Student: The target is the biotin carboxyl carrier protein of bacterial glutaconyl-CoA decarboxylase.

Target sequence: MWEGERLIEAQLKRGGKTQVADQSKGTPVVVPMVGKIIAVDVKVGDKVEENSQMALLEAMKMEIPVVAPVSGTIKELNVSVGQTVQADTVLAVIE

Starting binder: SSHKIRKLARILAWFVKLYKRPVALYMEAARRGDREKARRYRRIARTNFRNARKVLRELKALLA

Predicted starting complex, target first:
């Protein structure tokens, strides 16, 4: 139990370091693994709550909800349905 | 292989994070009587839990 929580917290603190193109502050929403976007449930300008579903990723024969890590407004949306993405792809930015 | 094990462990950590938070949000929504939010958070929590169990089974098979 405690190892899993520490790994999650370390990944959260480590993420977001490669945002040289980020002109405004925001929280990047990253994907956890290579897969295909099979649904996008938000658009730029939508208000989202923490843990609301933004997209659905198909990988390893699973449908994986990609959820908002924070509450805020969708500033950027960088994926579309049908797109294959890599681990650590920034799917969206929330402010 | 150790690369696949590390990848699956990272994915499991992602699902564990997603599992804990929607359970808390479900309880908050239920206490407020917000049935629509409660159903949404419960569904996300169930899906994440199911996915986490699948990843854990694959990890156990690789470590056997």
């Amino acid at each position: 139990m405690w190892e899993g929580e520490r790994l999650i917290e370390a990944q959260l603190k480590r993420g977001g370091k490669t945002q040289v193109a980020d002109q405004s502050k925001g929280t990047p929403v990253v994907v956890p693994m290579v897969g295909k976007i099979i649904a996008v449930d938000v658009k730029v300008g939508d208000k989202v709550e923490e843990n609301s579903q933004m997209a659905l990723l198909e990988a390893m024969k699973m449908e994986i909800p990609v959820v908002a890590p924070v509450s805020g407004t969708i500033k950027e949306l960088n994926v579309s349905v049908g797109q294959t993405v890599q681990a650590d792809t920034v799917l969206a930015v929330i402010e | 292989s150790s690369h696949k094990i590390r990848k699956l462990a990272r994915i499991l950590a992602w699902f564990v994070k997603l599992y804990k938070r929607p359970v808390a949000l479900y309880m908050e929504a239920a206490r407020r009587g917000d049935r629509e939010k409660a159903r949404r958070y419960r569904r996300i929590a169930r899906t994440n839990f199911r996915n986490a169990r699948k990843v854990l089974r694959e990890l156990k098979a690789l470590l056997a």

Tutor: All structures and binding effects here are predicted rather than measured, and they may be mistaken.

Student: What does Arg10→Gly/Arg21→Phe do in the binder's first helix?

Tutor: The calculation disfavors it and finds no reliable pose. Binder Arg10 has no steady contact, but Arg21 forms a salt bridge with target Glu50, which phenylalanine cannot keep. Glycine may also weaken the helix, so either replacement could be responsible.

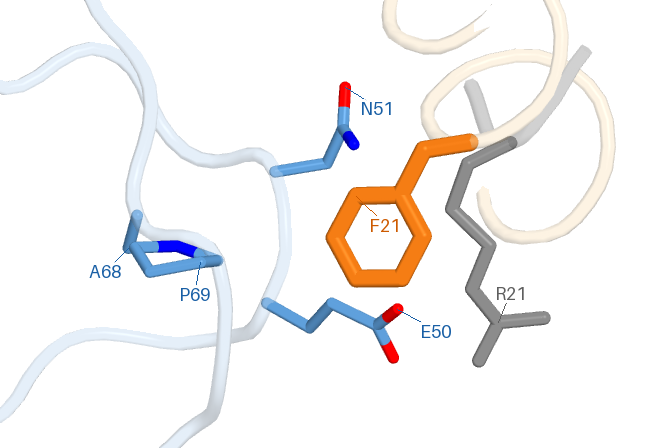
Arg21→Phe overlaid on the parent pose near target Glu50 and Asn51, with the old side chain gray, the new one orange and target residues blue. Throughout, dashed lines are the polar contacts of just the one model drawn; some don't hold up in repeat predictions, and the text doesn't count them.

Student: And Ala13→Gly, in the same helix?

Tutor: The calculation is indifferent, so the parent sequence stays. Alanine only grazes target Ile8, and glycine makes no lasting contact, so there seems little to lose.

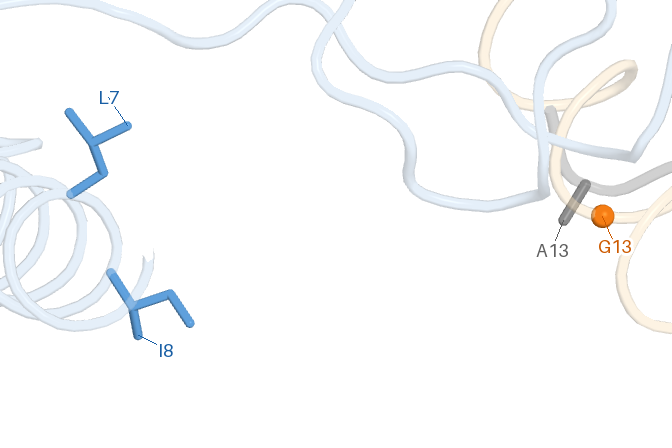
Ala13→Gly beside target Leu7 and Ile8.

Student: What about Ile11→Leu?

Tutor: It comes out about even and is not kept. Isoleucine rests against target Met33, while leucine reaches Pro32 as well. These similarly sized hydrophobic side chains apparently suit that loop equally.

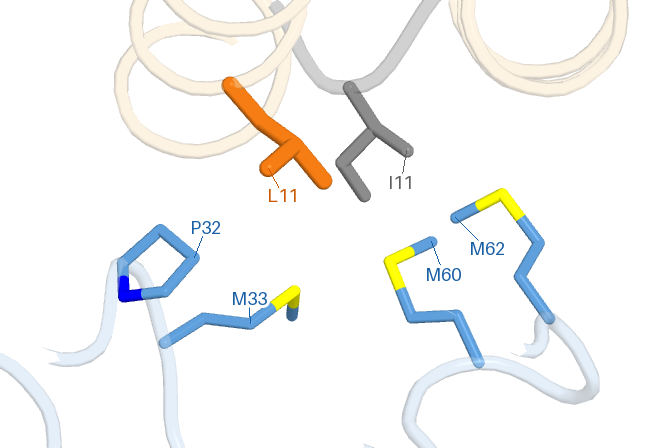
Ile11→Leu among target Pro32, Met33, Met60 and Met62.

Student: How does Leu18→Glu/Asn48→Phe fare, with a replacement in each helix?

Tutor: This variant is favored by the calculation and becomes the parent sequence. Binder Leu18 only brushes target Asn51, Pro65 and Val67, and glutamate holds no steady contact. Binder Asn48 skims target Pro65, whereas phenylalanine packs against Val67. Covering that nonpolar strand plausibly helps, though the credit belongs to the pair.

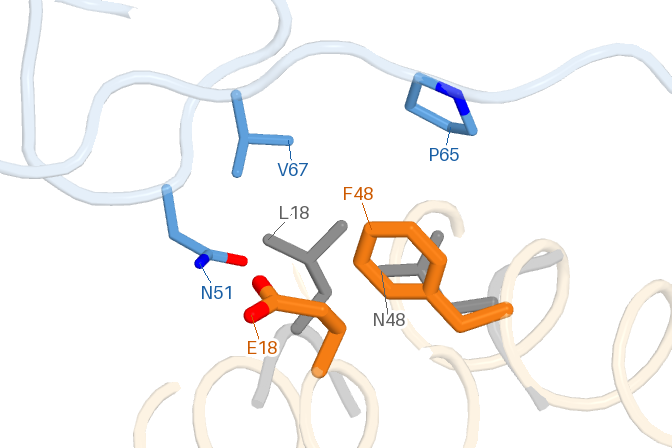
Asn48→Phe and Leu18→Glu near target Asn51, Pro65 and Val67.

Student: Suppose we make Arg21→Tyr alone?

Tutor: It is disfavored. Tyrosine lies against target Arg14 instead of pairing with Glu50, and binder Pro22 loses touch with target Asn51. Both variants with an aromatic residue here do worse, suggesting that the positive charge matters.

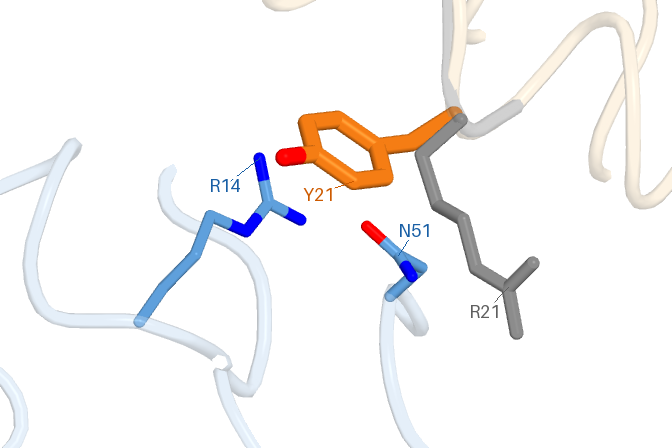
Arg21→Tyr near target Arg14 and Asn51, with the old binder overlaid on the new pose.

Student: What happens with Val55→Glu in the second helix?

Tutor: The calculation strongly disfavors it, and no dependable pose emerges. Valine sits against target Met62. Pressing a carboxylate onto methionine would probably cost it water without supplying a charged partner.

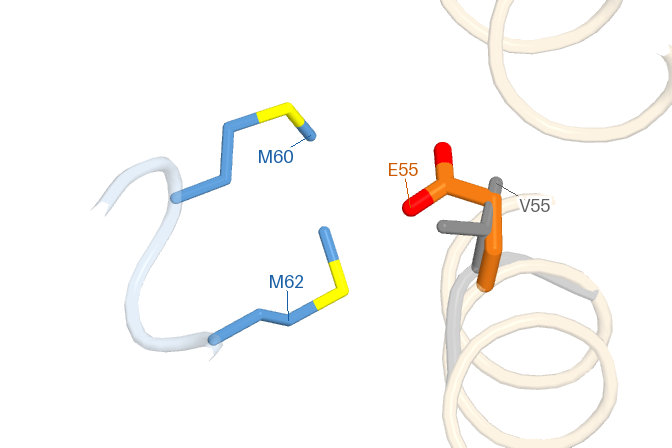
Val55→Glu overlaid on the parent pose beside target Met60 and Met62.

Student: And Leu8→Tyr, in the first helix?

Tutor: Neither is favored over the other, so leucine stays. Both lean on target Met60, whose flexible side chain can presumably accommodate either shape.

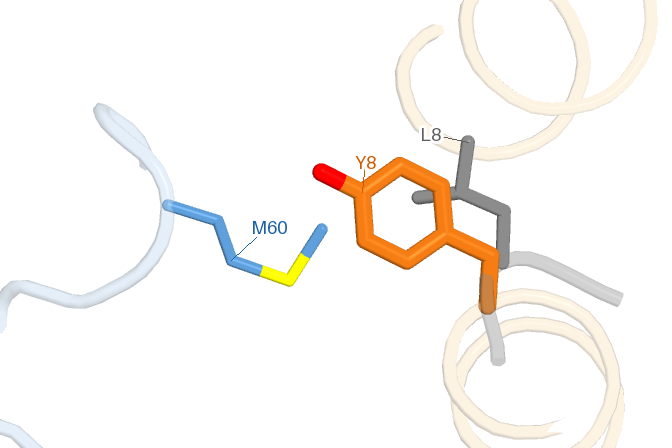
Leu8→Tyr beside target Met60.

Student: What does Tyr41→Gln do in the second helix?

Tutor: The calculation favors it, and it joins the parent sequence. Tyrosine simply rests on target Asn51, whereas glutamine hydrogen-bonds to both its backbone and its side chain. An amide can donate and accept hydrogen bonds, which suits this polar loop. That seems to outweigh losing binder Pro22's contact with target Asn51 and binder Arg40's salt bridge to target Glu49.

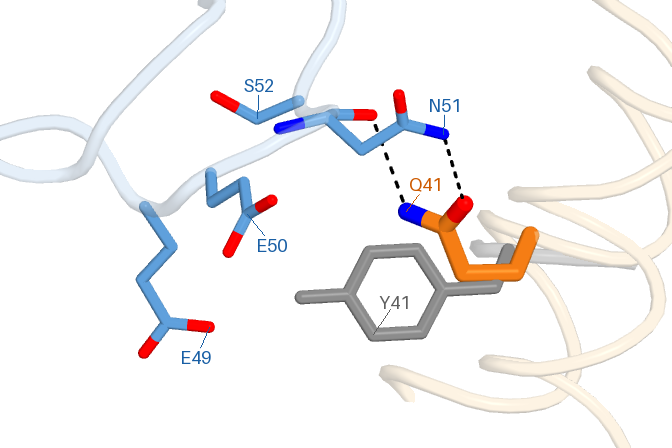
Tyr41→Gln at target Glu49, Glu50, Asn51 and Ser52.

Student: What about the binder's own Asn51, with Asn51→Glu?

Tutor: That is heavily disfavored, with no trustworthy pose. This second-helix asparagine packs against target Met62 and hydrogen-bonds to the backbone of target Glu63. Glutamate is longer, cannot donate a hydrogen bond, and may be repelled by Glu63.

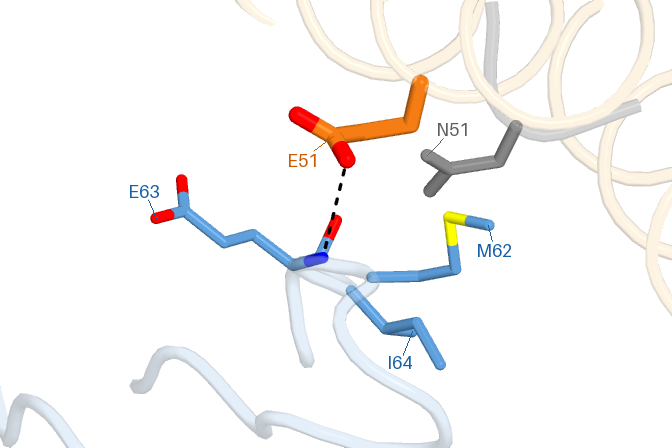
Binder Asn51→Glu beside target Met62, Glu63 and Ile64.

Student: How about Leu25→Val/Phe48→His?

Tutor: The pair is strongly disfavored by the calculation. Leucine packs against target Asn51, which the shorter valine hardly reaches. Binder Phe48 lies on target Pro65 in this parent sequence, as does the more polar histidine. Binder Leu8 gains contact with target Met60, but binder Gln41 loses its hydrogen bond to the target Asn51 side chain. Either replacement might account for the drop.

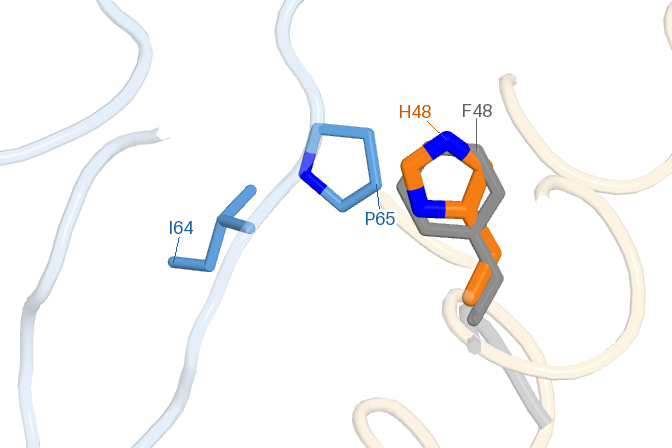
Phe48→His beside target Ile64 and Pro65.

Student: And Asn51→Lys in the binder?

Tutor: Lysine is also heavily disfavored and yields no reliable pose. Since both charges fare badly, repulsion from target Glu63 cannot be the whole explanation. More likely, a short, neutral amide fits against Met62 and the target backbone where long, charged side chains do not.

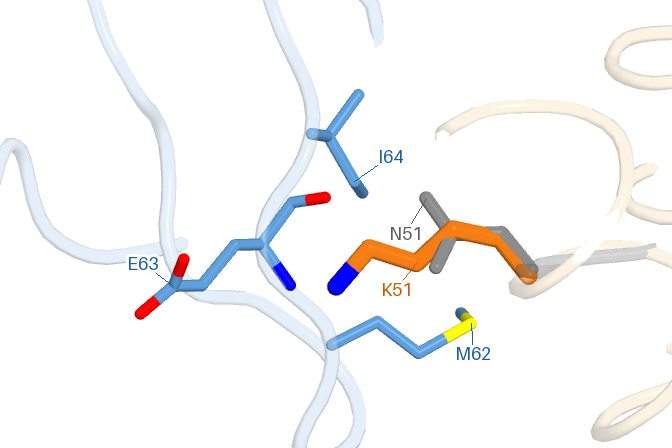
Binder Asn51→Lys overlaid on the parent pose near target Met62, Glu63 and Ile64.

Student: What comes of Phe15→Tyr/Ile44→Lys?

Tutor: The calculation disfavors it by a wide margin and cannot place the binder with confidence. Binder Phe15 packs against target Met62 and Ile64, and binder Ile44 against target Val67. Adding a hydroxyl and a charge to these oily contacts probably disrupts them, though the two effects cannot be separated.

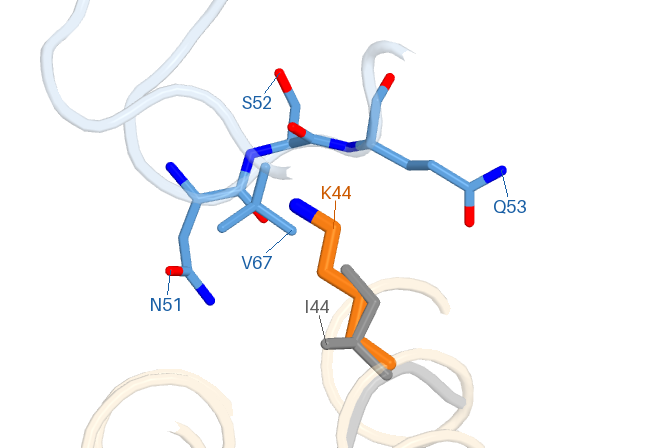
Ile44→Lys overlaid on the parent pose near target Asn51, Ser52, Gln53 and Val67.

Student: What if we make Leu8→Ala/Ile11→Val?

Tutor: This variant is disfavored. Binder Leu8 only grazes target Met60 here, and alanine loses even that. Valine keeps the contact that Ile11 now makes with Met60, and binder Arg40 regains its salt bridge to target Glu49. The contacts explain little, though smaller side chains may cover the methionine less well.

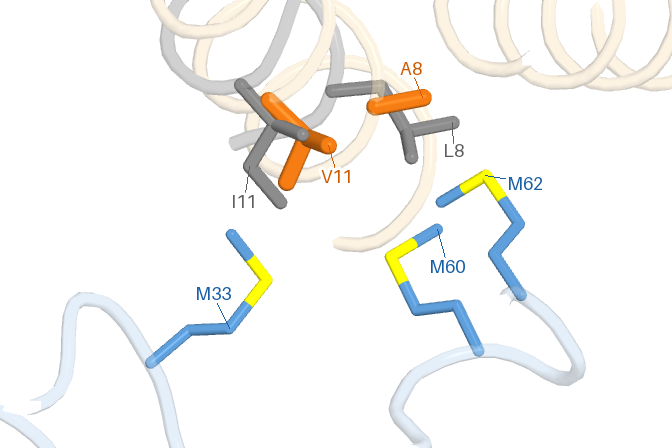
Ile11→Val and Leu8→Ala near target Met33, Met60 and Met62.

Student: And Lys37→Glu, in the second helix?

Tutor: It is sharply disfavored by the calculation. Lysine only just touches target Glu49, but glutamate puts a like charge beside it. Binder Gln41 also loses its hydrogen bond to the backbone of target Asn51, although binder Leu8 gains contact with target Met60. Repulsion probably unsettles the binder along this loop, so even a light contact can constrain charge.

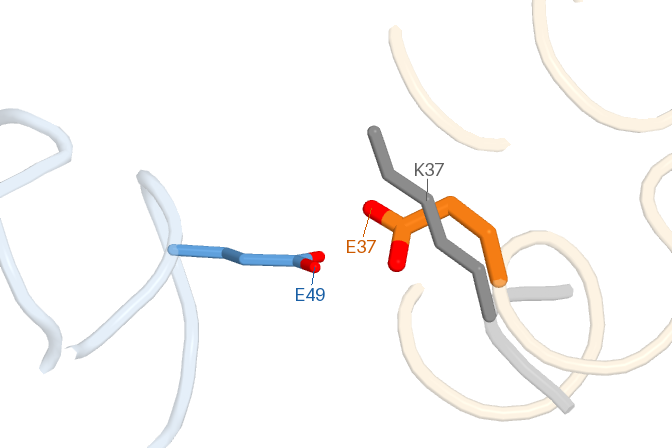
Lys37→Glu beside target Glu49.

Student: What does Trp14→Tyr do in the first helix?

Tutor: The calculation favors it, and it is carried forward. Tryptophan touches target Pro32 and Ile64. Tyrosine keeps only Pro32, but binder Phe15 now reaches target Met33. The smaller ring may let its neighbor settle more snugly.

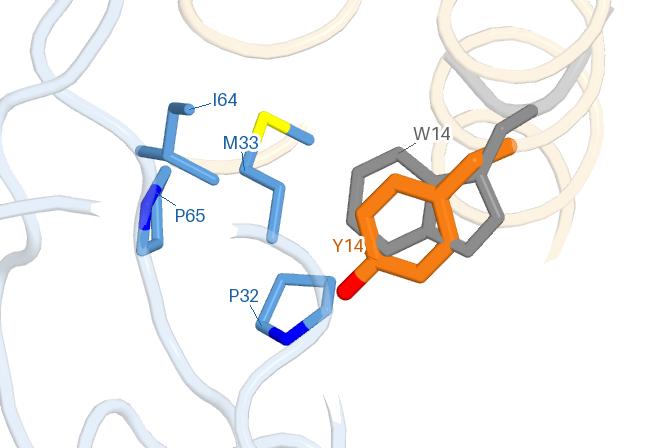
Trp14→Tyr near target Pro32, Met33, Ile64 and Pro65.

Student: How does Thr47→Gly/Glu58→Lys compare, both in the second helix?

Tutor: It is disfavored. Glycine gives up threonine's packing on target Pro65, while lysine lies against target Met62 where glutamate only skimmed Met60. Binder Lys4 and Lys7 gain target Met60, and binder Ile11 gains target Ile64. However, binder Phe15 loses target Met33 and Met62, and binder Leu25 loses target Asn51. The interface appears to shift, and either replacement could be the cause.

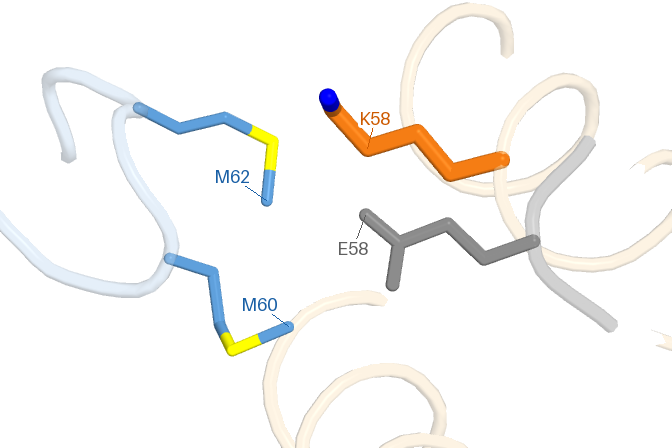
Glu58→Lys near target Met60 and Met62.

Student: And Phe48→Met?

Tutor: The calculation sees little difference, so phenylalanine stays. Both pack against target Pro65, suggesting that nonpolar bulk serves here with or without a ring.

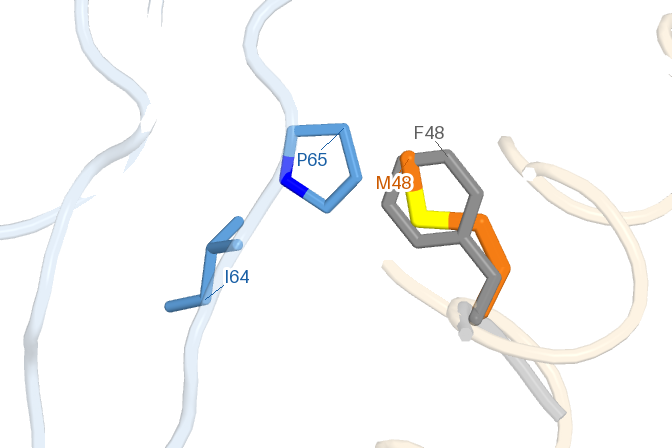
Phe48→Met beside target Ile64 and Pro65.

Student: Which design comes out best overall?

Tutor: The one carrying Trp14→Tyr/Leu18→Glu/Tyr41→Gln/Asn48→Phe. The calculation favors it strongly over the start and predicts its interface with confidence.

Final binder: SSHKIRKLARILAYFVKEYKRPVALYMEAARRGDREKARRQRRIARTFFRNARKVLRELKALLA

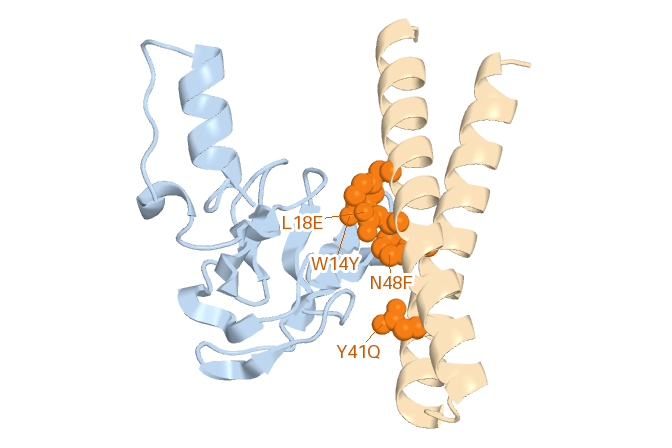
The final complex, with the target pale blue, the binder pale orange and side chains that differ from the start as orange spheres.

Student: So what does this target want from a binder?

Tutor: The predictions favor nonpolar cover over its methionines and the adjoining strand. Binder Phe15 meets target Met33, Met62 and Ile64, binder Val55 meets target Met62, and binder Ile44, Thr47 and Phe48 cover target Val67 and Pro65. Binder positions 8, 11 and 48 tolerate some other sizable, mostly nonpolar side chains, and tyrosine is preferred to tryptophan at position 14, against target Pro32.

They also favor well-placed neutral amides: binder Asn51 at the backbone of target Glu63, and binder Gln41 at target Asn51, with binder Leu25 packed alongside. Positive charges at binder positions 21 and 37 suit target Glu50 and Glu49.

They argue against an acid at binder position 37 or 55, either charge at 51, and an aromatic ring at 21. Shrinking the packing residues or making them more polar also looks risky, though that evidence comes mostly from paired replacements.